User: The target is a baseplate J/gp47 family protein from Bartonella saheliensis, possibly just one domain: RERIRLHTRSGKGSGTEPYYKFIALSADNRVKDAIIYRKGKNPTIHVAIFGNNEEETASQDLLDKVSQALHDKNVIMTNDTILVHAAVAKVVDLTADVWLLPETALTVLTQMEANLRTAWKQEQALGRELSLSWWISKLMIPGVQKVIAVEPTTDNAVCDEEVLSIGKVTLNFKGRAR

The starting minibinder is: GYNSLGLDAETATIDEVDPAVQRAIRYSDDPDELRRGAEAVQQILDLQFKPLPTLASAARQLIRELLEAAEARQ

Modelled complex:
């Protein structure tokens, strides 16, 4: 069987990591994403789980089911140590100064935040960065004249086990311009 | 009406506040009327918008514009 042959490969789990990822994704339909990684020279194989429940953090029940699937004797390689855990929320607050076109209603400020949050929900993933240029672009909807980031002014690194969530969004209305 | 801008401080929306402020700035030549308008927006901010950072910021900008207009007309 192809799976048994993959267990004899040397190196950092080149054949094993895609297989463990497949098992994690298949263990329960609540698993939206999973990433398999090691920390430095530590031999422990980490499996971070991003769930699709109403809360962003995978439940212990989900983690237990994924762990059980990965620890099946027909799945786990001899000498692998597997640790399954939830993706860690990384919360980033955003602040920007906003100018609107002269004819634009101030309710557009609320639409700007809604558009950004909707777009990020679609892009949100394990290890995925919320880049400055991207989130500014999602605030530049019709009626917006200019947006200047106040904070953050750089991209935010996101660790392999983290999922970035947008926290508070503050849009400072600075007036109207062309 | 309700306050000096003709708005109900407990129910006025930002899209009602903004045109009322713009009309006051455009058509009033009385600095005291413009200052009373700023007080009206402050009341709305205090009652409704303060927990909503973006709307609070918008209201504060409108207050600033009213006070600047009042000063210009003295």
């Amino acid at each position: 069987r192809e799976r048994i042959r993959l267990h004899t490969r040397s190196g950092k789990g080149s054949g094993t990591e895609p297989y463990y990822k497949f098992i994690a994704l298949s263990a329960d339909n609540r698993v939206k994403d999973a990433i398999i990684y090691r920390k430095g020279k530590n031999p422990t194989i980490h499996v971070a789980i991003f769930g699709n429940n109403e809360e962003e953090t995978a439940s212990q029940d989900l983690l237990d089911k994924v762990s059980q699937a990965l620890h099946d004797k027909n799945v786990i390689m001899t000498n692998d140590t597997i640790l399954v855990h939830a993706a860690v929320a990384k919360v980033v607050d955003l602040t920007a100064d906003v100018w609107l076109l002269p004819e634009t209603a101030l309710t557009v400020l609320t639409q700007m935040e809604a558009n950004l949050r909707t777009a990020w929900k679609q892009e949100q993933a394990l290890g995925r960065e919320l880049s400055l240029s991207w989130w500014i672009s999602k605030l530049m909807i019709p009626g917006v004249q200019k947006v200047i980031a106040v904070e953050p002014t750089t991209d935010n690194a996101v660790c392999d086990e983290e999922v970035l969530s947008i926290g508070k969004v503050t849009l400072n209305f600075k007036g109207r311009a062309r | 009406g309700y306050n000096s801008l003709g708005l109900d401080a407990e129910t006025a929306t930002i899209d009602e506040v903004d045109p009322a402020v713009q009309r006051a700035i455009r058509y009033s030549d009385d600095p005291d009327e413009l200052r009373r308008g700023a007080e009206a927006v402050q009341q709305i901010l205090d009652l409704q918008f303060k927990p909503l950072p973006t709307l609070a910021s918008a209201a504060r900008q409108l207050i600033r514009e009213l006070l600047e207009a009042a000063e210009a007309r003295q």

Where do they meet?

Reply: The binder's first and third helices cover a target helix carrying Leu106, Thr107, Leu109 and Thr110, a strand from Val169 to Phe173, and the following loop through Arg176. All structures and binding changes here are computed, not measured.

User: Can you help me understand how Y2F with A59L affects recognition? Binder Tyr2, in a loop, and Ala59, in helix 3, have no steady target contact.

Reply: Predicted recognition improves, and this mutant becomes the parent. Neither new side chain engages the target. Binder Leu55 now meets target Thr110, while binder Asp15 loses its hydrogen bonds to Thr107, so the benefit may be indirect.

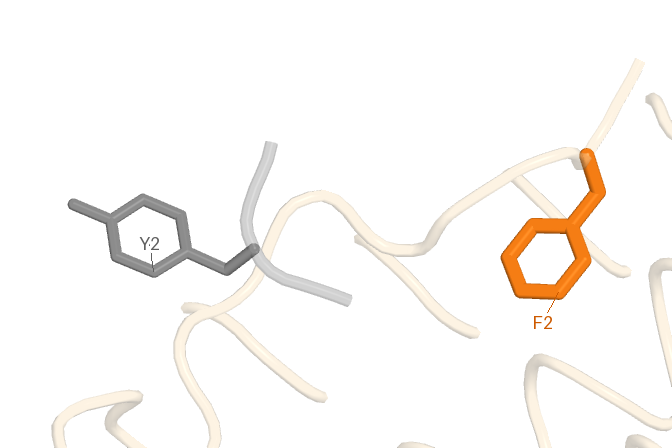
Y2F, with the old binder overlaid on the new pose and no target residue nearby; close-ups show old side chains gray, new ones orange and target residues blue. Throughout, dashed lines are the polar contacts of just the one model drawn; the discussion ignores those that don't recur across predictions.

User: Do T54Y and Q61W weaken or strengthen binding? In helix 3, Thr54 rests against target Leu109, while Gln61 lies along Phe173 and Lys174, hydrogen-bonding to the latter's backbone.

Reply: They sharply weaken predicted binding, leaving no reliable pose. Large rings may crowd these sites, though either substitution could be responsible.

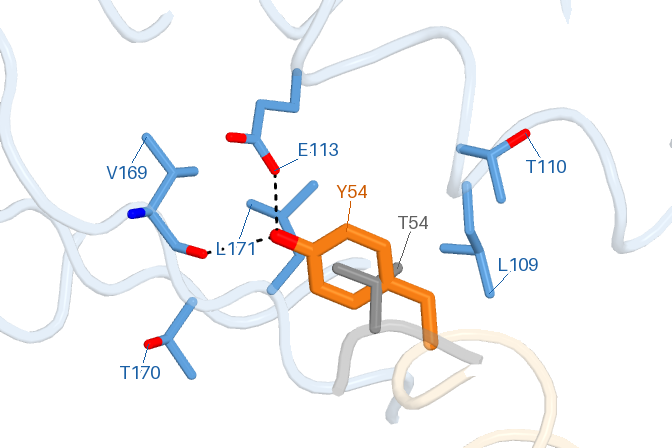
T54Y beside target Leu109, Thr110 and Leu171.

User: Is binding gained or reduced with E10D and K50E, at loop positions away from the target?

Reply: Neither; the prediction is about the same, and the parent stays. Both positions remain out of contact. Binder Pro53 picks up target Thr170 as Leu55 releases Thr110.

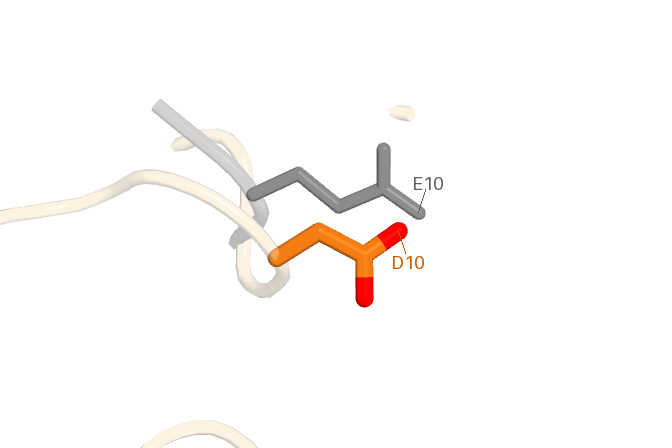
E10D, with no target residue nearby.

User: How do D18S, L55F, Q61P and E65R affect recognition? Binder Asp18 touches target Leu106 and forms a salt bridge with Arg176. Leu55 meets Thr110, Gln61 grips Phe173 and Lys174, and Glu65 grazes Gly175.

Reply: Predicted recognition suffers badly, with no dependable pose. Serine cannot keep the salt bridge, and proline tends to disrupt helices, but the causes cannot be separated.

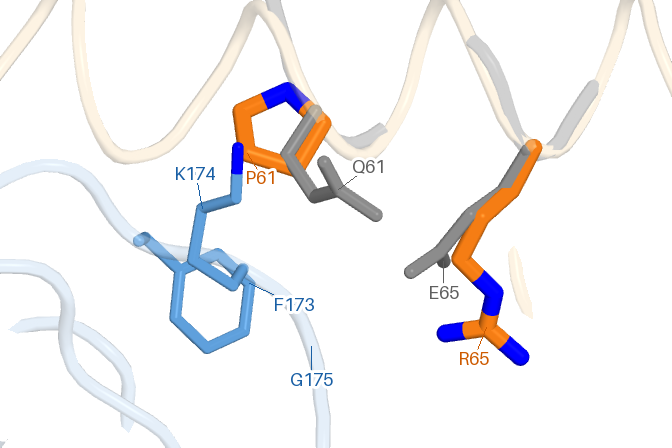
Q61P and E65R overlaid on the parent's pose, near target Phe173, Lys174 and Gly175.

User: Do L55H and R64F weaken or strengthen binding? Binder Leu55 leans on target Thr110, and Arg64 brushes Phe173.

Reply: They weaken it in the prediction. His55 hydrogen-bonds to Thr110, while Phe64 makes no lasting contact. A new hydrogen bond need not be a net gain, since polar groups must shed water to form it.

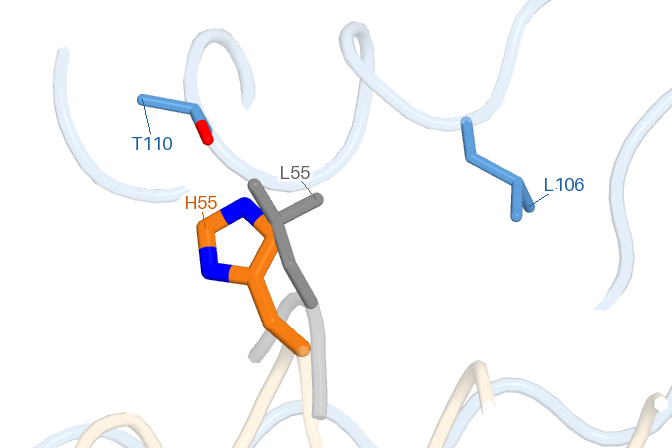
L55H beside target Leu106 and Thr110.

User: Is binding gained or reduced with T54A and L55F? These binder residues sit against target Leu109 and Thr110, respectively.

Reply: Predicted binding is greatly reduced. Ala54 still touches Leu109, and Phe55 reaches both Thr107 and Thr110, so the contacts alone don't explain it. Alanine may fill its site poorly, or the ring may fit awkwardly.

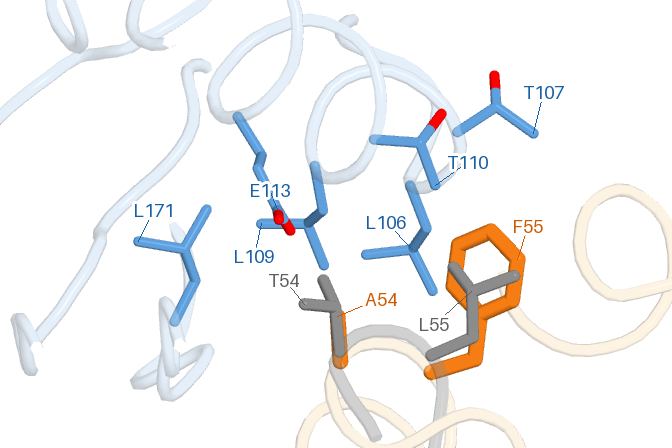
T54A and L55F near target Thr107, Leu109 and Thr110.

User: What do Q22I, L55F, Q61L and L62Y do to recognition? Binder Gln22 skims target Arg176 and Leu62 skims Leu106, while Leu55 meets Thr110 and Gln61 holds Phe173 and Lys174.

Reply: Predicted recognition suffers severely, and the pose becomes uncertain. Leucine lacks the hydrogen-bonding amide of Gln61, and Phe55 again accompanies a loss, though neither is tested alone.

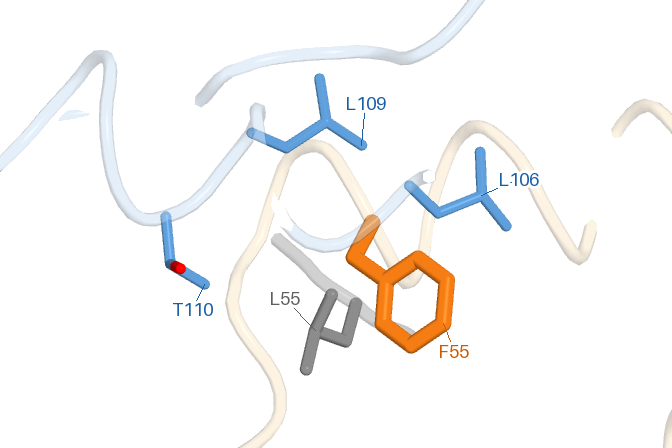
L55F overlaid on the parent's pose, near target Leu106, Leu109 and Thr110.

User: Do T13S, A24L, A40G and L52D weaken or strengthen binding? Positions 13 and 52 are in loops, 24 in helix 1 and 40 in helix 2, all without steady target contact.

Reply: They strengthen predicted binding, making this mutant the new parent. The new residues also stay off the target, and binder Leu55 loosens from Thr110. Contacts don't explain the gain. Asp52 might stabilise the start of helix 3, as aspartate often does, but no substitution can be credited individually.

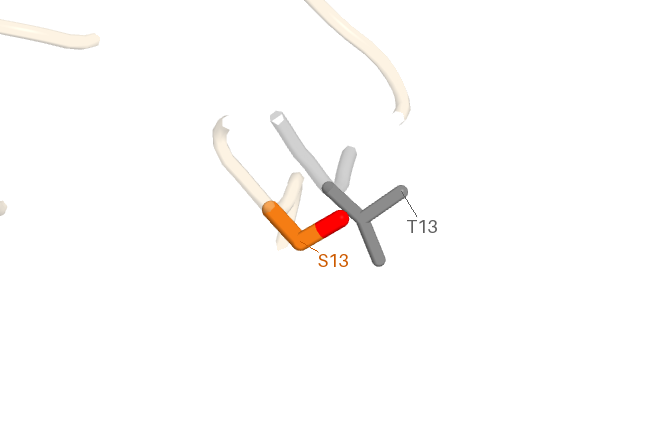
T13S, with no target residue nearby.

User: Is binding gained or reduced with D18S, L55F, A58G and E65Q? Binder Asp18 engages target Leu106 and Arg176, and Ala58 nestles against Phe173. Leu55 and Glu65 lightly touch Thr110 and Gly175.

Reply: It is heavily reduced in the prediction, with no trustworthy pose. Losing both the salt bridge and the methyl group against Phe173 plausibly contributes, and Phe55 may too.

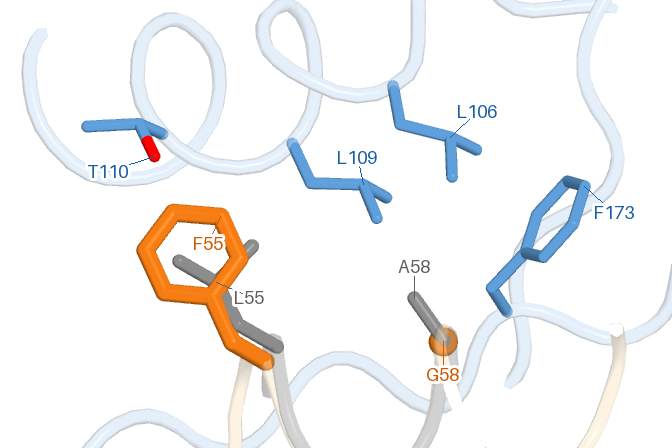
L55F and A58G overlaid on the parent's pose, near target Leu106, Thr110 and Phe173.

User: How does recognition respond to I14V, D15N, L62A and E65D? Binder Ile14 presses against target Leu106. More faintly, Asp15 touches Ala105 and Thr107, Leu62 touches Leu106 and Phe173, and Glu65 touches Gly175.

Reply: Predicted recognition falls steeply, and the binder has no convincing placement. Shortening both Ile14 and Leu62 may remove hydrophobic cover from Leu106.

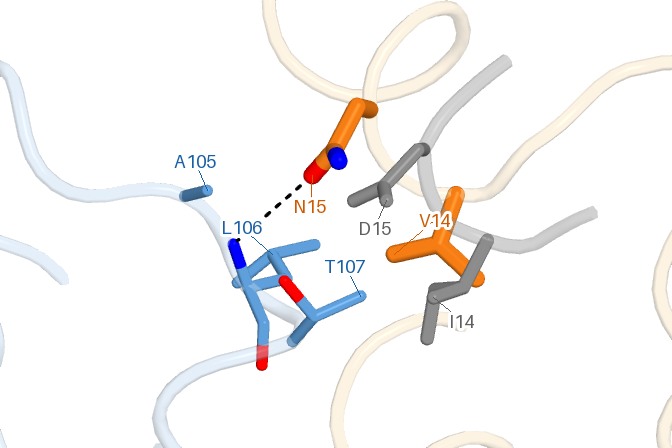
I14V and D15N near target Ala105, Leu106 and Thr107.

User: Do E10D, S13T, G40A and L59V weaken or strengthen binding? None of these binder positions steadily touches the target.

Reply: They weaken predicted binding, with no contact change to explain it. Positions 13 and 40 revert to their starting residues, and valine suits helices less well than leucine, so the binder's own fold may be involved.

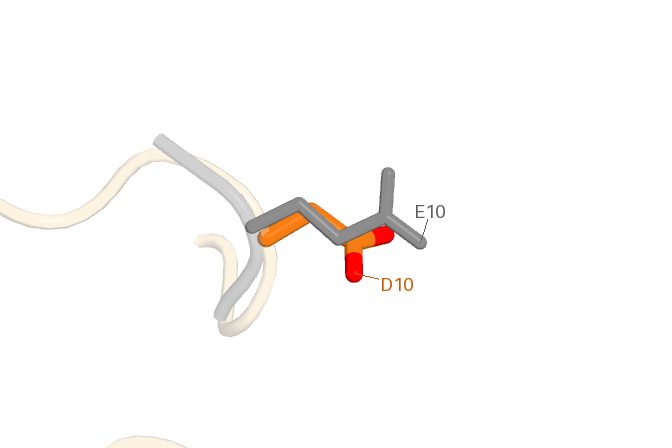
E10D, with no target residue close enough to draw.

User: Is binding gained or reduced with D15S, L55E, A58V and Q61R? Binder Asp15 and Leu55 graze the target's helical stretch, Ala58 meets Phe173, and Gln61 spans Phe173 to Gly175 with its hydrogen bond to Lys174.

Reply: Predicted binding is much reduced, and no pose is reliable. Valine may crowd Phe173, while Arg61 would bring positive charge near target Lys174 and Arg176.

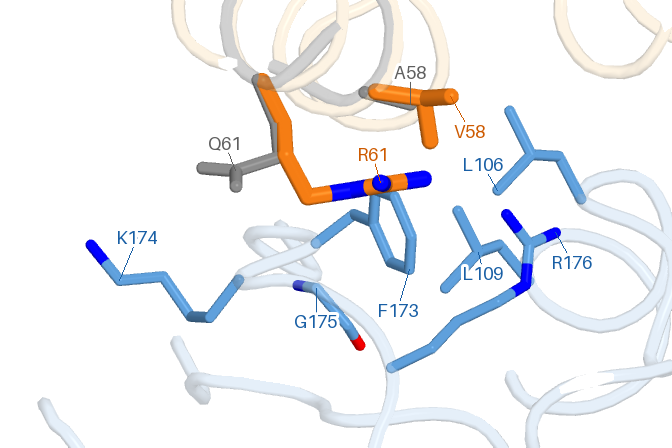
Q61R and A58V overlaid on the parent's pose, near target Phe173, Lys174 and Arg176.

User: What happens to recognition with P53R, S57G, A58L and E65Y? Binder Ala58 sits against target Phe173. Pro53 brushes Thr170, Ser57 brushes Leu171 to Phe173, and Glu65 brushes Gly175.

Reply: Predicted recognition suffers greatly, and the pose shifts. Leu58 now meets target Leu106, Thr107 and Leu109, Tyr65 lies along Phe173 to Gly175, and Arg53 and Gly57 lose contact. Binder Gln61 gains hydrogen bonds to the strand's backbone, but Asp18 leaves Leu106, and Thr54 trades Leu109 and its Leu171 hydrogen bond for Thr110. The larger side chains may push helix 3 out of place.

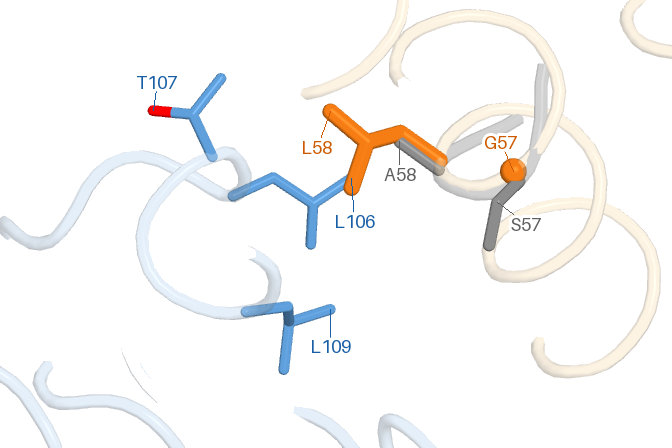
A58L and S57G near target Leu106, Thr107 and Leu109, with the old binder overlaid on the new pose.

User: Do L47A and P51D weaken or strengthen binding? Binder Leu47, in helix 2, and Pro51, in the next loop, are clear of the target.

Reply: Neither; predicted binding is steady, so the parent stays. Both positions remain out of contact, although binder Ser57 gains a hydrogen bond to the backbone of target Phe173.

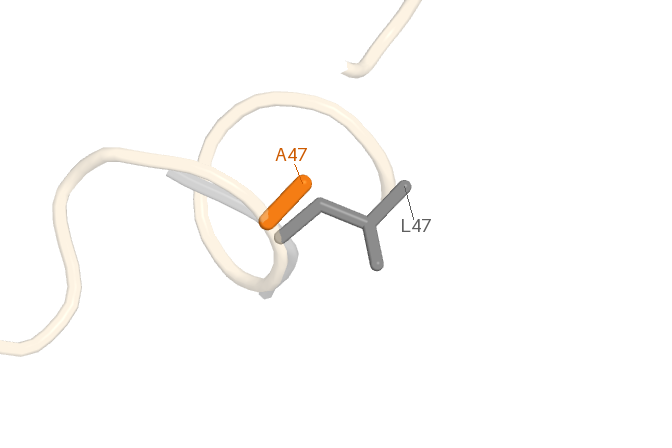
L47A, with no target residue nearby.

User: Is binding gained or reduced with V17I, R36E, G40A and D52L? These lie in helices 1 and 2 and a loop, without steady target contact.

Reply: Predicted binding is reduced, even though binder Leu55 settles back against target Thr110. The new residues stay off the target. Undoing the changes at 40 and 52 may matter, but neither is isolated.

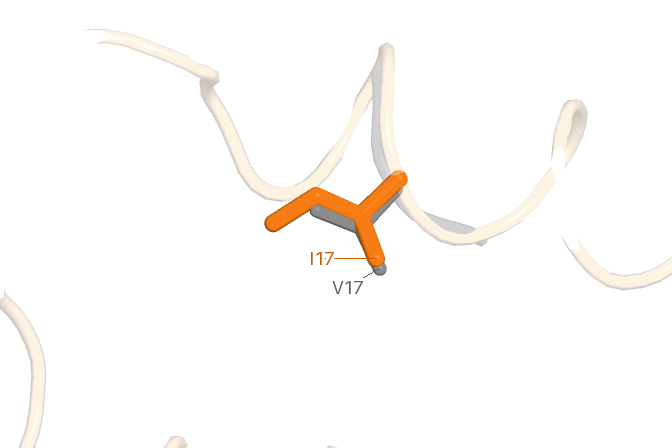
V17I, with no target residue nearby.

User: Which design is best overall?

Reply: The parent carrying Y2F, T13S, A24L, A40G, L52D and A59L, which has a confidently modelled interface and far better predicted binding than the start: GFNSLGLDAETASIDEVDPAVQRLIRYSDDPDELRRGAEGVQQILDLQFKPDPTLASALRQLIRELLEAAEARQ

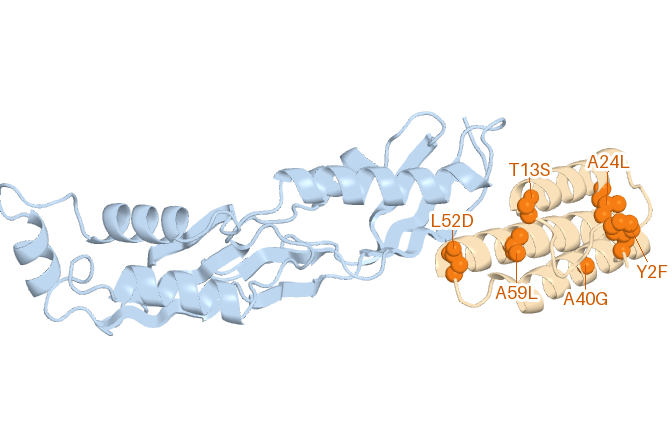
The final complex, with the target pale blue, the binder pale orange and side chains that differ from the start as orange spheres.

User: What does this target want from a binder?

Reply: The predictions favor keeping the original contact residues. In helix 1, that means hydrophobic Ile14 against target Leu106, and acidic Asp18 beside Leu106 and paired with Arg176. In helix 3, it means compact Thr54 against Leu109 and Leu171, hydrogen-bonded to the Leu171 backbone; small Ala58 against Phe173; and polar Gln61 along Phe173 to Gly175, hydrogen-bonded to the Lys174 backbone.

They disfavor bulk at 54 or 58, shrinking those residues, losing the acid at 18, and replacing Leu55 or Gln61. Every mutant combines substitutions, so these individual preferences are inferences. The predicted gains all come from positions without steady target contact, which suggests preserving the binding face and refining the scaffold behind it.